We start with a 91-residue helical minibinder, set against a CDGSH-type zinc-finger protein from Actinomycetes.

Target: MEQSGAQRPEVTITPCADGPLLVRGAVELRTQDGELIDPGRATIALCRCGRSAIKPFCDGSHKVAGFRAPSGPLRDPLRPEPDSAG

Starting binder: SRLKKKLEKLLNLIDEKDFDDNEEEIIAARFFLQHIFDSIMDGEDKKKTRKYFEERLEFLKEVGEKLKEKYPEIDELYKEVVEEMMKELLQ

Predicted complex (target, then binder):
């Protein structure tokens, strides 16, 4: 018996350099209480900088705030020890 | 209103495109412009909305440069919408 019953939709989330999280694919965006949030398009940009006035969506605040973060992780999760926290 | 019709047309054009991973700021501008329009229509504090809009003009300029380079059909309407929003907020 060799059944593979799970559908596996392809979703990607890309932290854009110095900017938002870009989400592609079939996702549901929901409030903490489980209510569906309809963004009105398939590919969306979510706030990473914490300063958007229309969270969870990006509104360009990352440019205003000079937000800096790379596309990849700040440290290797297996050997992370950087000298500065900031 | 003329702004409403232009914005709806602009957002439809943007929402028909599947932008590249380095074009994420066009998507952000899409949500930002909808929010500004909603603030205007809801009669929110005009001085506060103007300050919020003006603080993001460099962001909008960068988006416009990307649109001009690759999506000129969107760029023309985008600039019209941004200009009309500025005029509305100065009244």
């Amino acid at each position: 018996m060799e059944q593979s019953g799970a559908q596996r939709p392809e979703v990607t989330i890309t932290p854009c350099a110095d900017g938002p999280l870009l989400v592609r694919g079939a996702v549901e965006l929901r409030t903490q209480d489980g209510e569906l949030i309809d963004p009105g398009r398939a590919t969306i940009a979510l706030c990473r900088c914490g300063r958007s006035a229309i969270k969870p969506f990006c509104d360009g605040s990352h440019k205003v705030a000079g937000f800096r973060a790379p596309s990849g992780p700040l440290r290797d999760p297996l050997r992370p020890e950087p000298d500065s926290a900031g | 209103s003329r702004l409403k019709k232009k914005l709806e047309k602009l957002l439809n054009l943007i929402d028909e495109k599947d932008f590249d991973d380095n074009e994420e700021e066009i998507i952000a501008a899409r949500f930002f412009l909808q929010h500004i329009f909603d603030s205007i229509m809801d009669g929110e504090d005009k001085k506060k909305t103007r300050k919020y809009f003006e603080e993001r003009l460099e962001f909008l300029k960068e988006v416009g440069e990307k649109l001009k380079e690759k999506y000129p059909e969107i760029d023309e309407l985008y600039k019209e919408v941004v200009e009309e929003m500025m005029k509305e907020l100065l009244q």

The end of the binder's first helix and the following loop meet the target's Arg41 and Arg24. Its second helix lays Ile27, Ala28 and Phe31 across the middle of the site, while its third reaches the target's stretch from Asp59 to Val64.

All structures and outcomes here are computed by comparing predicted interfaces, and none is measured. Each variant is built on the best design so far, which we call the reference.

## Position 32

We change the binder's phenylalanine 32 to tryptophan, and the predicted outcome is a large loss of affinity. Both rings rest against the target's Asp59. The larger one may fit poorly, but the contacts show no clear cause.

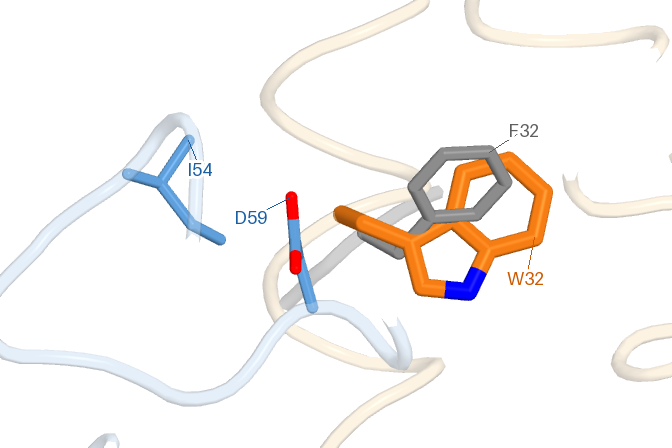
Phenylalanine 32 to tryptophan near target Ile54 and Asp59, with the old side chain gray, the new orange and the target blue. In every panel, a dashed line is a polar contact in that particular model; the text counts only contacts that most of the models share.

## Positions 15, 52 and 55

Aspartate 15 to methionine, tyrosine 52 to leucine and glutamate 55 to proline together model far worse than the reference. The binder loses its salt bridge from position 15 to target Arg41 and its hydrogen bond from 52 to target Asp59. Proline may also strain the third helix, so we cannot single out a cause.

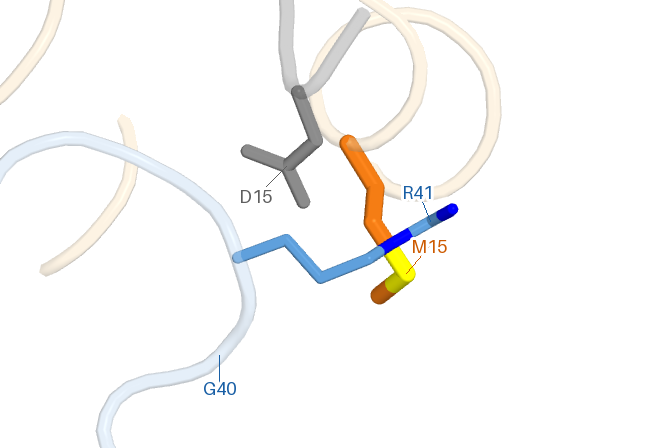
Aspartate 15 to methionine, with target Gly40 and Arg41.

## Positions 24, 25 and 28

Judged against the reference, glutamate 24 to lysine, glutamate 25 to tyrosine and alanine 28 to arginine sharply diminish predicted binding. No reliable placement emerges. The binder's Glu24 lay against target Cys16 and Pro20, Glu25 paired with target Lys63, and Ala28 met target Cys58, where arginine may find too little room.

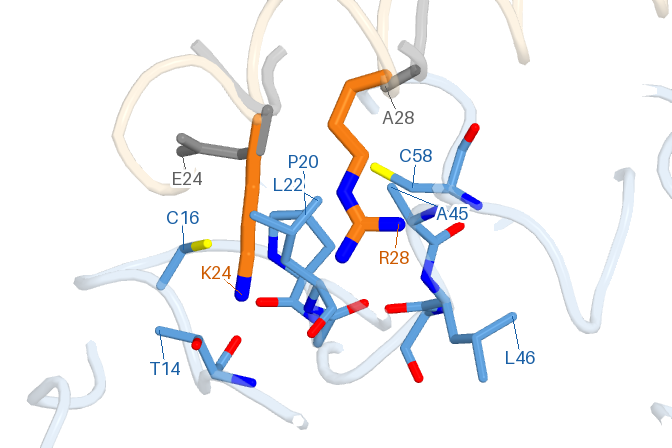
Alanine 28 to arginine and glutamate 24 to lysine, overlaid on the earlier pose near target Cys16, Pro20 and Cys58.

## Position 25

For glutamate 25 to aspartate, the prediction is a gain of affinity. The shorter side chain gives up the salt bridge to target Lys63 and finds no lasting partner. That bridge looks dispensable, though the contacts leave the gain unexplained. This variant becomes the reference.

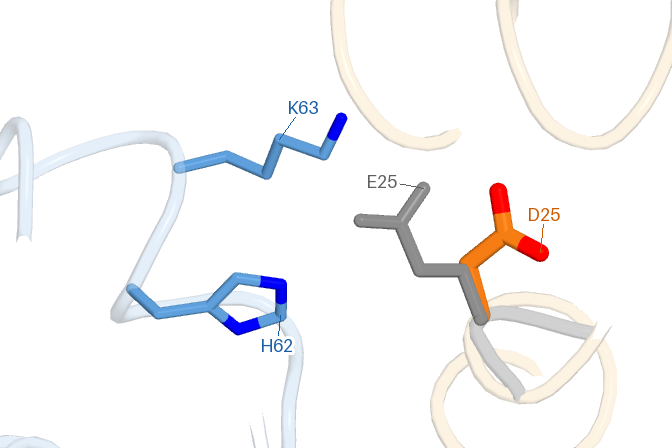
Glutamate 25 to aspartate, with target His62 and Lys63.

## Positions 31 and 86

Phenylalanine 31 to glutamine with methionine 86 to lysine models about level with the reference. The ring lay against target Pro39, Arg41 and Phe57. Glutamine keeps the last of these and hydrogen-bonds to the target backbone at Ala45 and Cys58, perhaps compensating for the lost packing. Binder position 86 stays out of contact, and we adopt neither change.

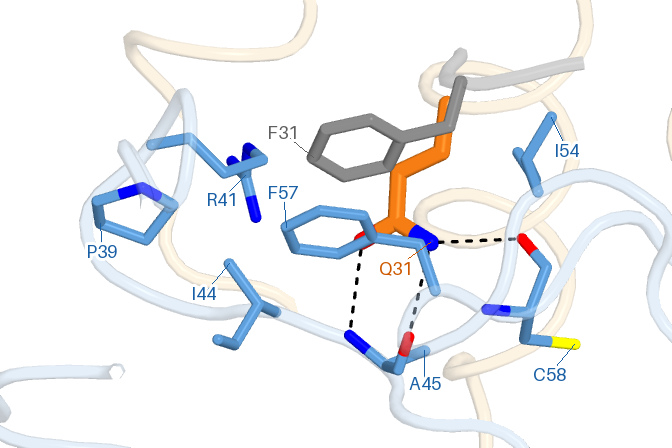
Phenylalanine 31 to glutamine among target Pro39, Arg41, Ala45, Phe57 and Cys58.

## Positions 15 and 56

Aspartate 15 to tryptophan with arginine 56 to valine greatly weakens predicted binding, leaving no dependable pose. Neither replacement can form the original salt bridges, from binder Asp15 to target Arg41 and from binder Arg56 to target Asp59. Either loss could contribute.

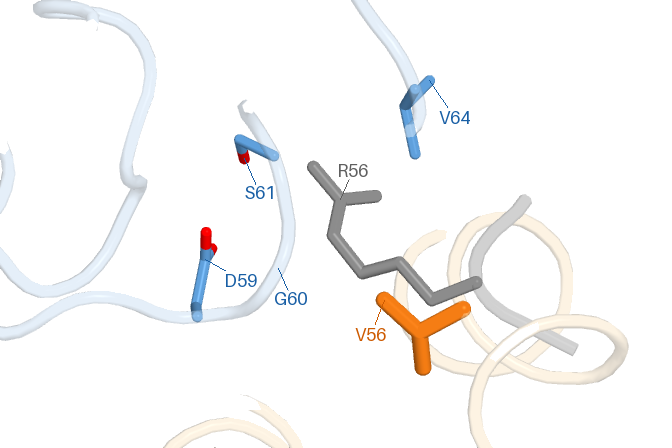
Arginine 56 to valine, overlaid on the earlier pose near target Asp59, Ser61 and Val64.

## Positions 17, 52 and 59

Next come lysine 17 to glutamate, tyrosine 52 to isoleucine and phenylalanine 59 to glycine, with a predicted loss of affinity. Binder position 17 still bonds to target Arg41, since it uses its backbone. But position 52 lets go of target Ala53 and Asp59, and position 59 of target Gly60 and Lys63. Removing both rings probably weakens the third helix's hold.

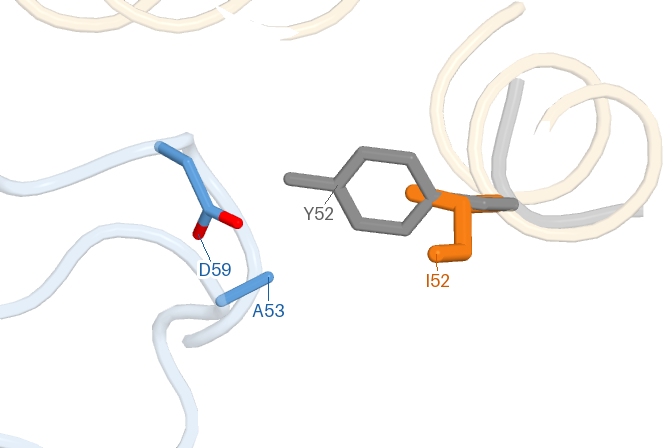
Tyrosine 52 to isoleucine, with target Ala53 and Asp59.

## Positions 21, 27 and 52

Aspartate 21 to arginine, isoleucine 27 to lysine and tyrosine 52 to valine come out far worse in the model, which cannot place the binder with confidence. Positive charges now occupy binder positions that faced target Arg24 and Arg41, so repulsion is plausible. Valine also lacks the hydroxyl that reached target Asp59.

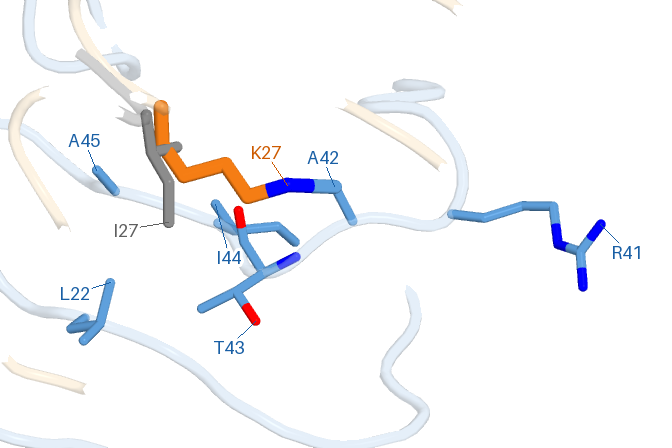
Isoleucine 27 to lysine, with target Arg41, Thr43, Ile44 and Ala45.

## Positions 18 and 27

Against the reference, aspartate 18 to glutamine with isoleucine 27 to glutamate greatly reduces expected binding. The binder's Gln18 only grazes target Arg24, where aspartate formed a salt bridge. Its Glu27 gains a bridge to target Arg41 but abandons isoleucine's packing on target Ile44 and Ala45. The new charge pair apparently cannot cover these losses.

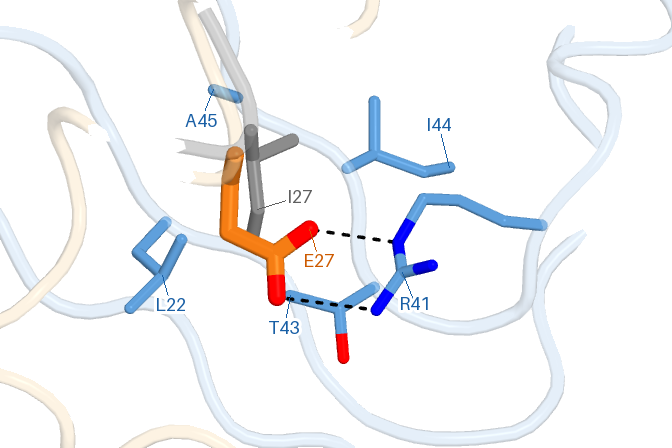
Isoleucine 27 to glutamate, with target Leu22, Arg41, Thr43, Ile44 and Ala45.

## Positions 19, 28 and 31

With phenylalanine 19 to glutamate, alanine 28 to asparagine and phenylalanine 31 to tryptophan, predicted affinity falls steeply and the pose becomes uncertain. The binder's Phe19 held target Arg24 through its backbone, which glutamate could also do. The other changes add bulk near target Phe57 and Cys58, so crowding is one possibility.

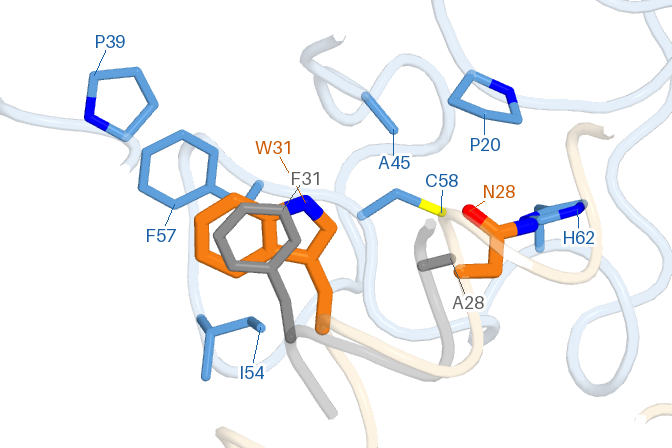
Phenylalanine 31 to tryptophan and alanine 28 to asparagine, with target Pro39, Phe57 and Cys58.

## Position 59

Phenylalanine 59 to tyrosine models worse than the reference. Either ring lies against target Gly60 and Lys63. The added hydroxyl finds no bonding partner on the target and may be costly to shield from water, although the contacts do not settle this.

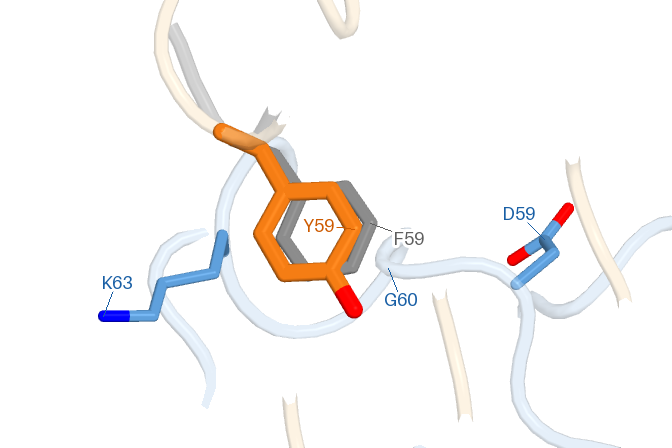
Phenylalanine 59 to tyrosine, with target Asp59, Gly60 and Lys63.

## Positions 55 and 56

Glutamate 55 to arginine with arginine 56 to glutamine leaves predicted binding about unchanged. The binder's new Arg55 takes over its neighbor's hydrogen bond to target Ser61 and packing on target Val64. Its Gln56 bonds to the backbone of target Asp59, where arginine made a salt bridge. The two seem to share the old job, and the reference stays.

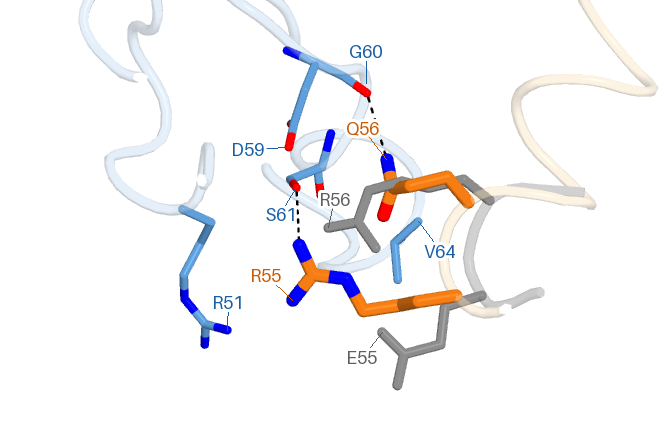
Arginine 56 to glutamine and glutamate 55 to arginine, with target Asp59, Ser61 and Val64.

## Positions 15, 24 and 28

For aspartate 15 to glutamate, glutamate 24 to aspartate and alanine 28 to asparagine, we predict a large loss of affinity, with no trustworthy pose. Charges are preserved, but their reach toward target Arg41, Cys16 and Pro20 changes. Every enlargement of binder Ala28 has now accompanied an uncertain pose, suggesting tight space at target Cys58, though none was tested alone.

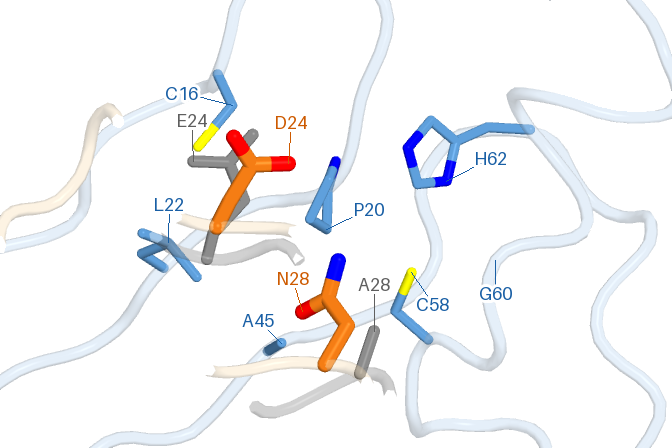
Glutamate 24 to aspartate and alanine 28 to asparagine, overlapping the region of target Cys16, Pro20 and Cys58.

## Position 55

Glutamate 55 to leucine scores far worse than the reference in the prediction. Both side chains merely brush target Val64, so the contacts offer no explanation. This binder position may prefer a polar residue, which would fit the earlier results with arginine and proline.

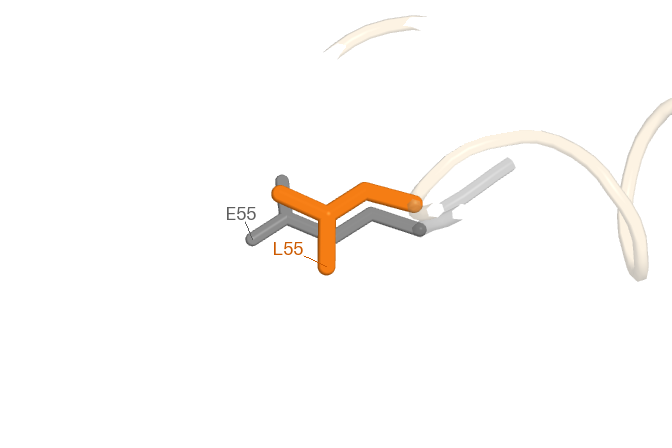
Glutamate 55 to leucine, with no target residue close enough to draw.

## Positions 8, 20 and 21

Judged against the reference, glutamate 8 to lysine, aspartate 20 to proline and aspartate 21 to proline improve predicted binding. Binder position 8 makes no lasting contact. The loop gives up a backbone hydrogen bond from 20 and a salt bridge from 21, both to target Arg24, while binder Pro21 and Glu24 lie against target Leu22. The prolines may stiffen the loop in a useful shape, but no change is isolated. We carry all three forward.

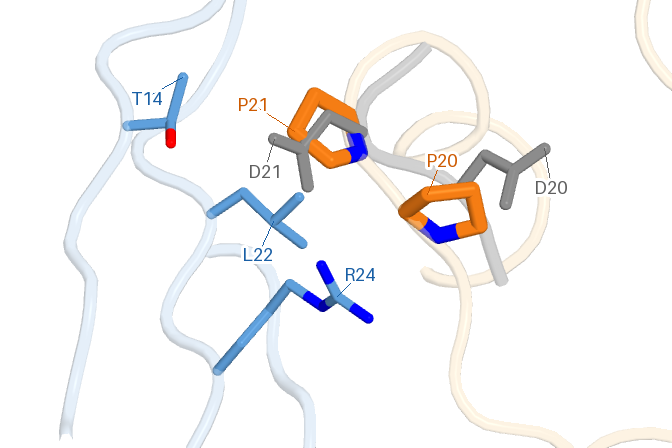
Aspartates 20 and 21 to proline, with target Thr14, Leu22 and Arg24.

## Position 30

For arginine 30 to glutamate, the predicted outcome is a large loss of affinity. On paper it looks attractive, replacing a like charge beside target Arg41 with a salt bridge. Yet binder Lys17 loses its backbone bond to that same arginine, binder Asp18 its bond to target Thr43, and binder Ile27 its packing on target Ile44. The new pairing may pull this network out of line.

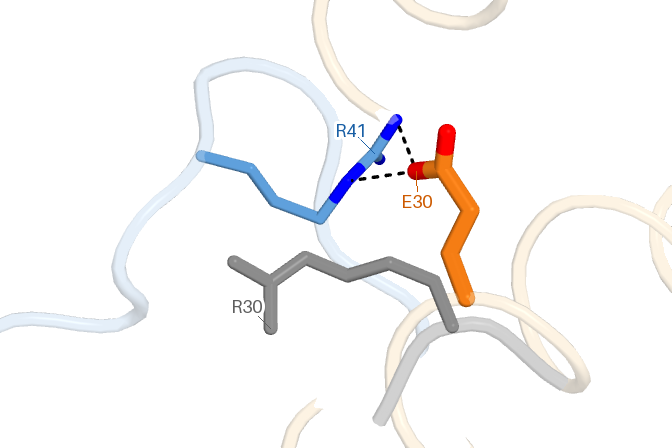
Arginine 30 to glutamate, with target Arg41.

## Positions 18 and 31

Aspartate 18 to glutamate with phenylalanine 31 to glutamine models worse than the reference. The binder's Glu18 keeps the salt bridge to target Arg24 but loses the hydrogen bond to target Thr43. Its Gln31 again bonds to the target backbone. That glutamine appeared in a neutral variant earlier, so suspicion falls on position 18, although the reference has since changed.

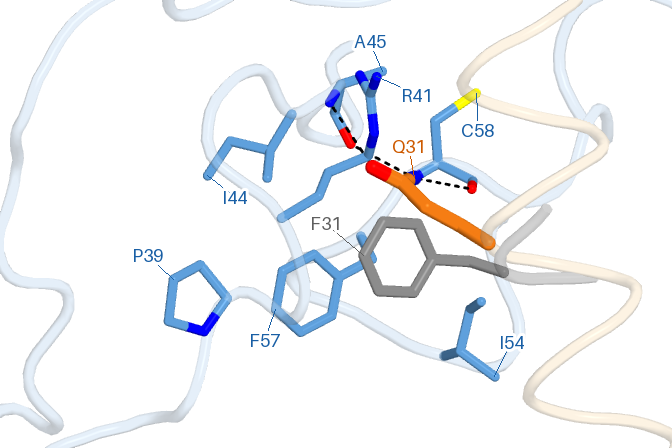
Phenylalanine 31 to glutamine, with target Ala45, Phe57 and Cys58.

## Positions 36 and 79

Isoleucine 36 to valine with lysine 79 to isoleucine improves predicted binding over the reference. Neither binder position holds a steady contact with the target, before or after. Better packing among the binder's own helices is conceivable, but the interface does not tell us. We keep both changes.

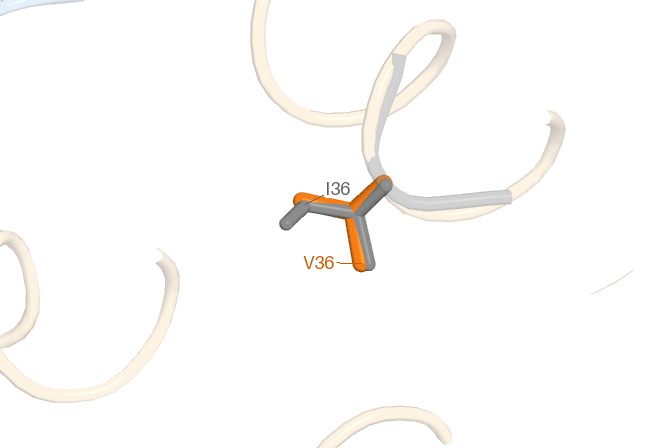
Isoleucine 36 to valine, with no target residue close enough to draw.

## What the target asks of a binder

That variant is our best overall, with a confidently modelled interface and far better predicted binding than the start. It carries Lys8, Pro20, Pro21, Asp25, Val36 and Ile79.

Final binder: SRLKKKLKKLLNLIDEKDFPPNEEDIIAARFFLQHVFDSIMDGEDKKKTRKYFEERLEFLKEVGEKLKEKYPEIDELYIEVVEEMMKELLQ

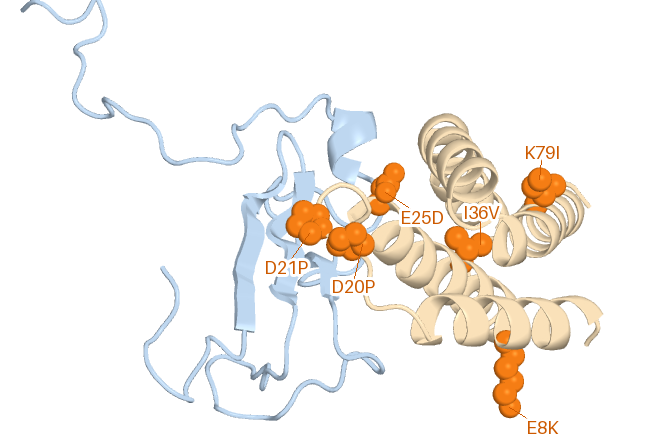
The final complex, with the target pale blue, the binder pale orange and side chains changed from the start as orange spheres.

The predictions favor short acids at binder positions 15 and 18, facing target Arg41 and Arg24, beside a loop that accepts prolines at 20 and 21. In the binder's second helix, they favor Glu24, the short Asp25, hydrophobic Ile27 against target Ile44 and Ala45, and small Ala28 against target Cys58. Binder position 31 takes phenylalanine, or possibly glutamine.

Along the third helix, they favor binder Tyr52 bonding to target Asp59, an arginine within reach of target Ser61, and binder Phe59 against target Gly60 and Lys63. Many of these preferences rest on grouped changes.

The clearest warnings come from single changes in the binder: avoid tryptophan at 32, leucine at 55, tyrosine at 59 and glutamate at 30. In these models, an extra salt bridge is worth little if it disturbs the contacts around it.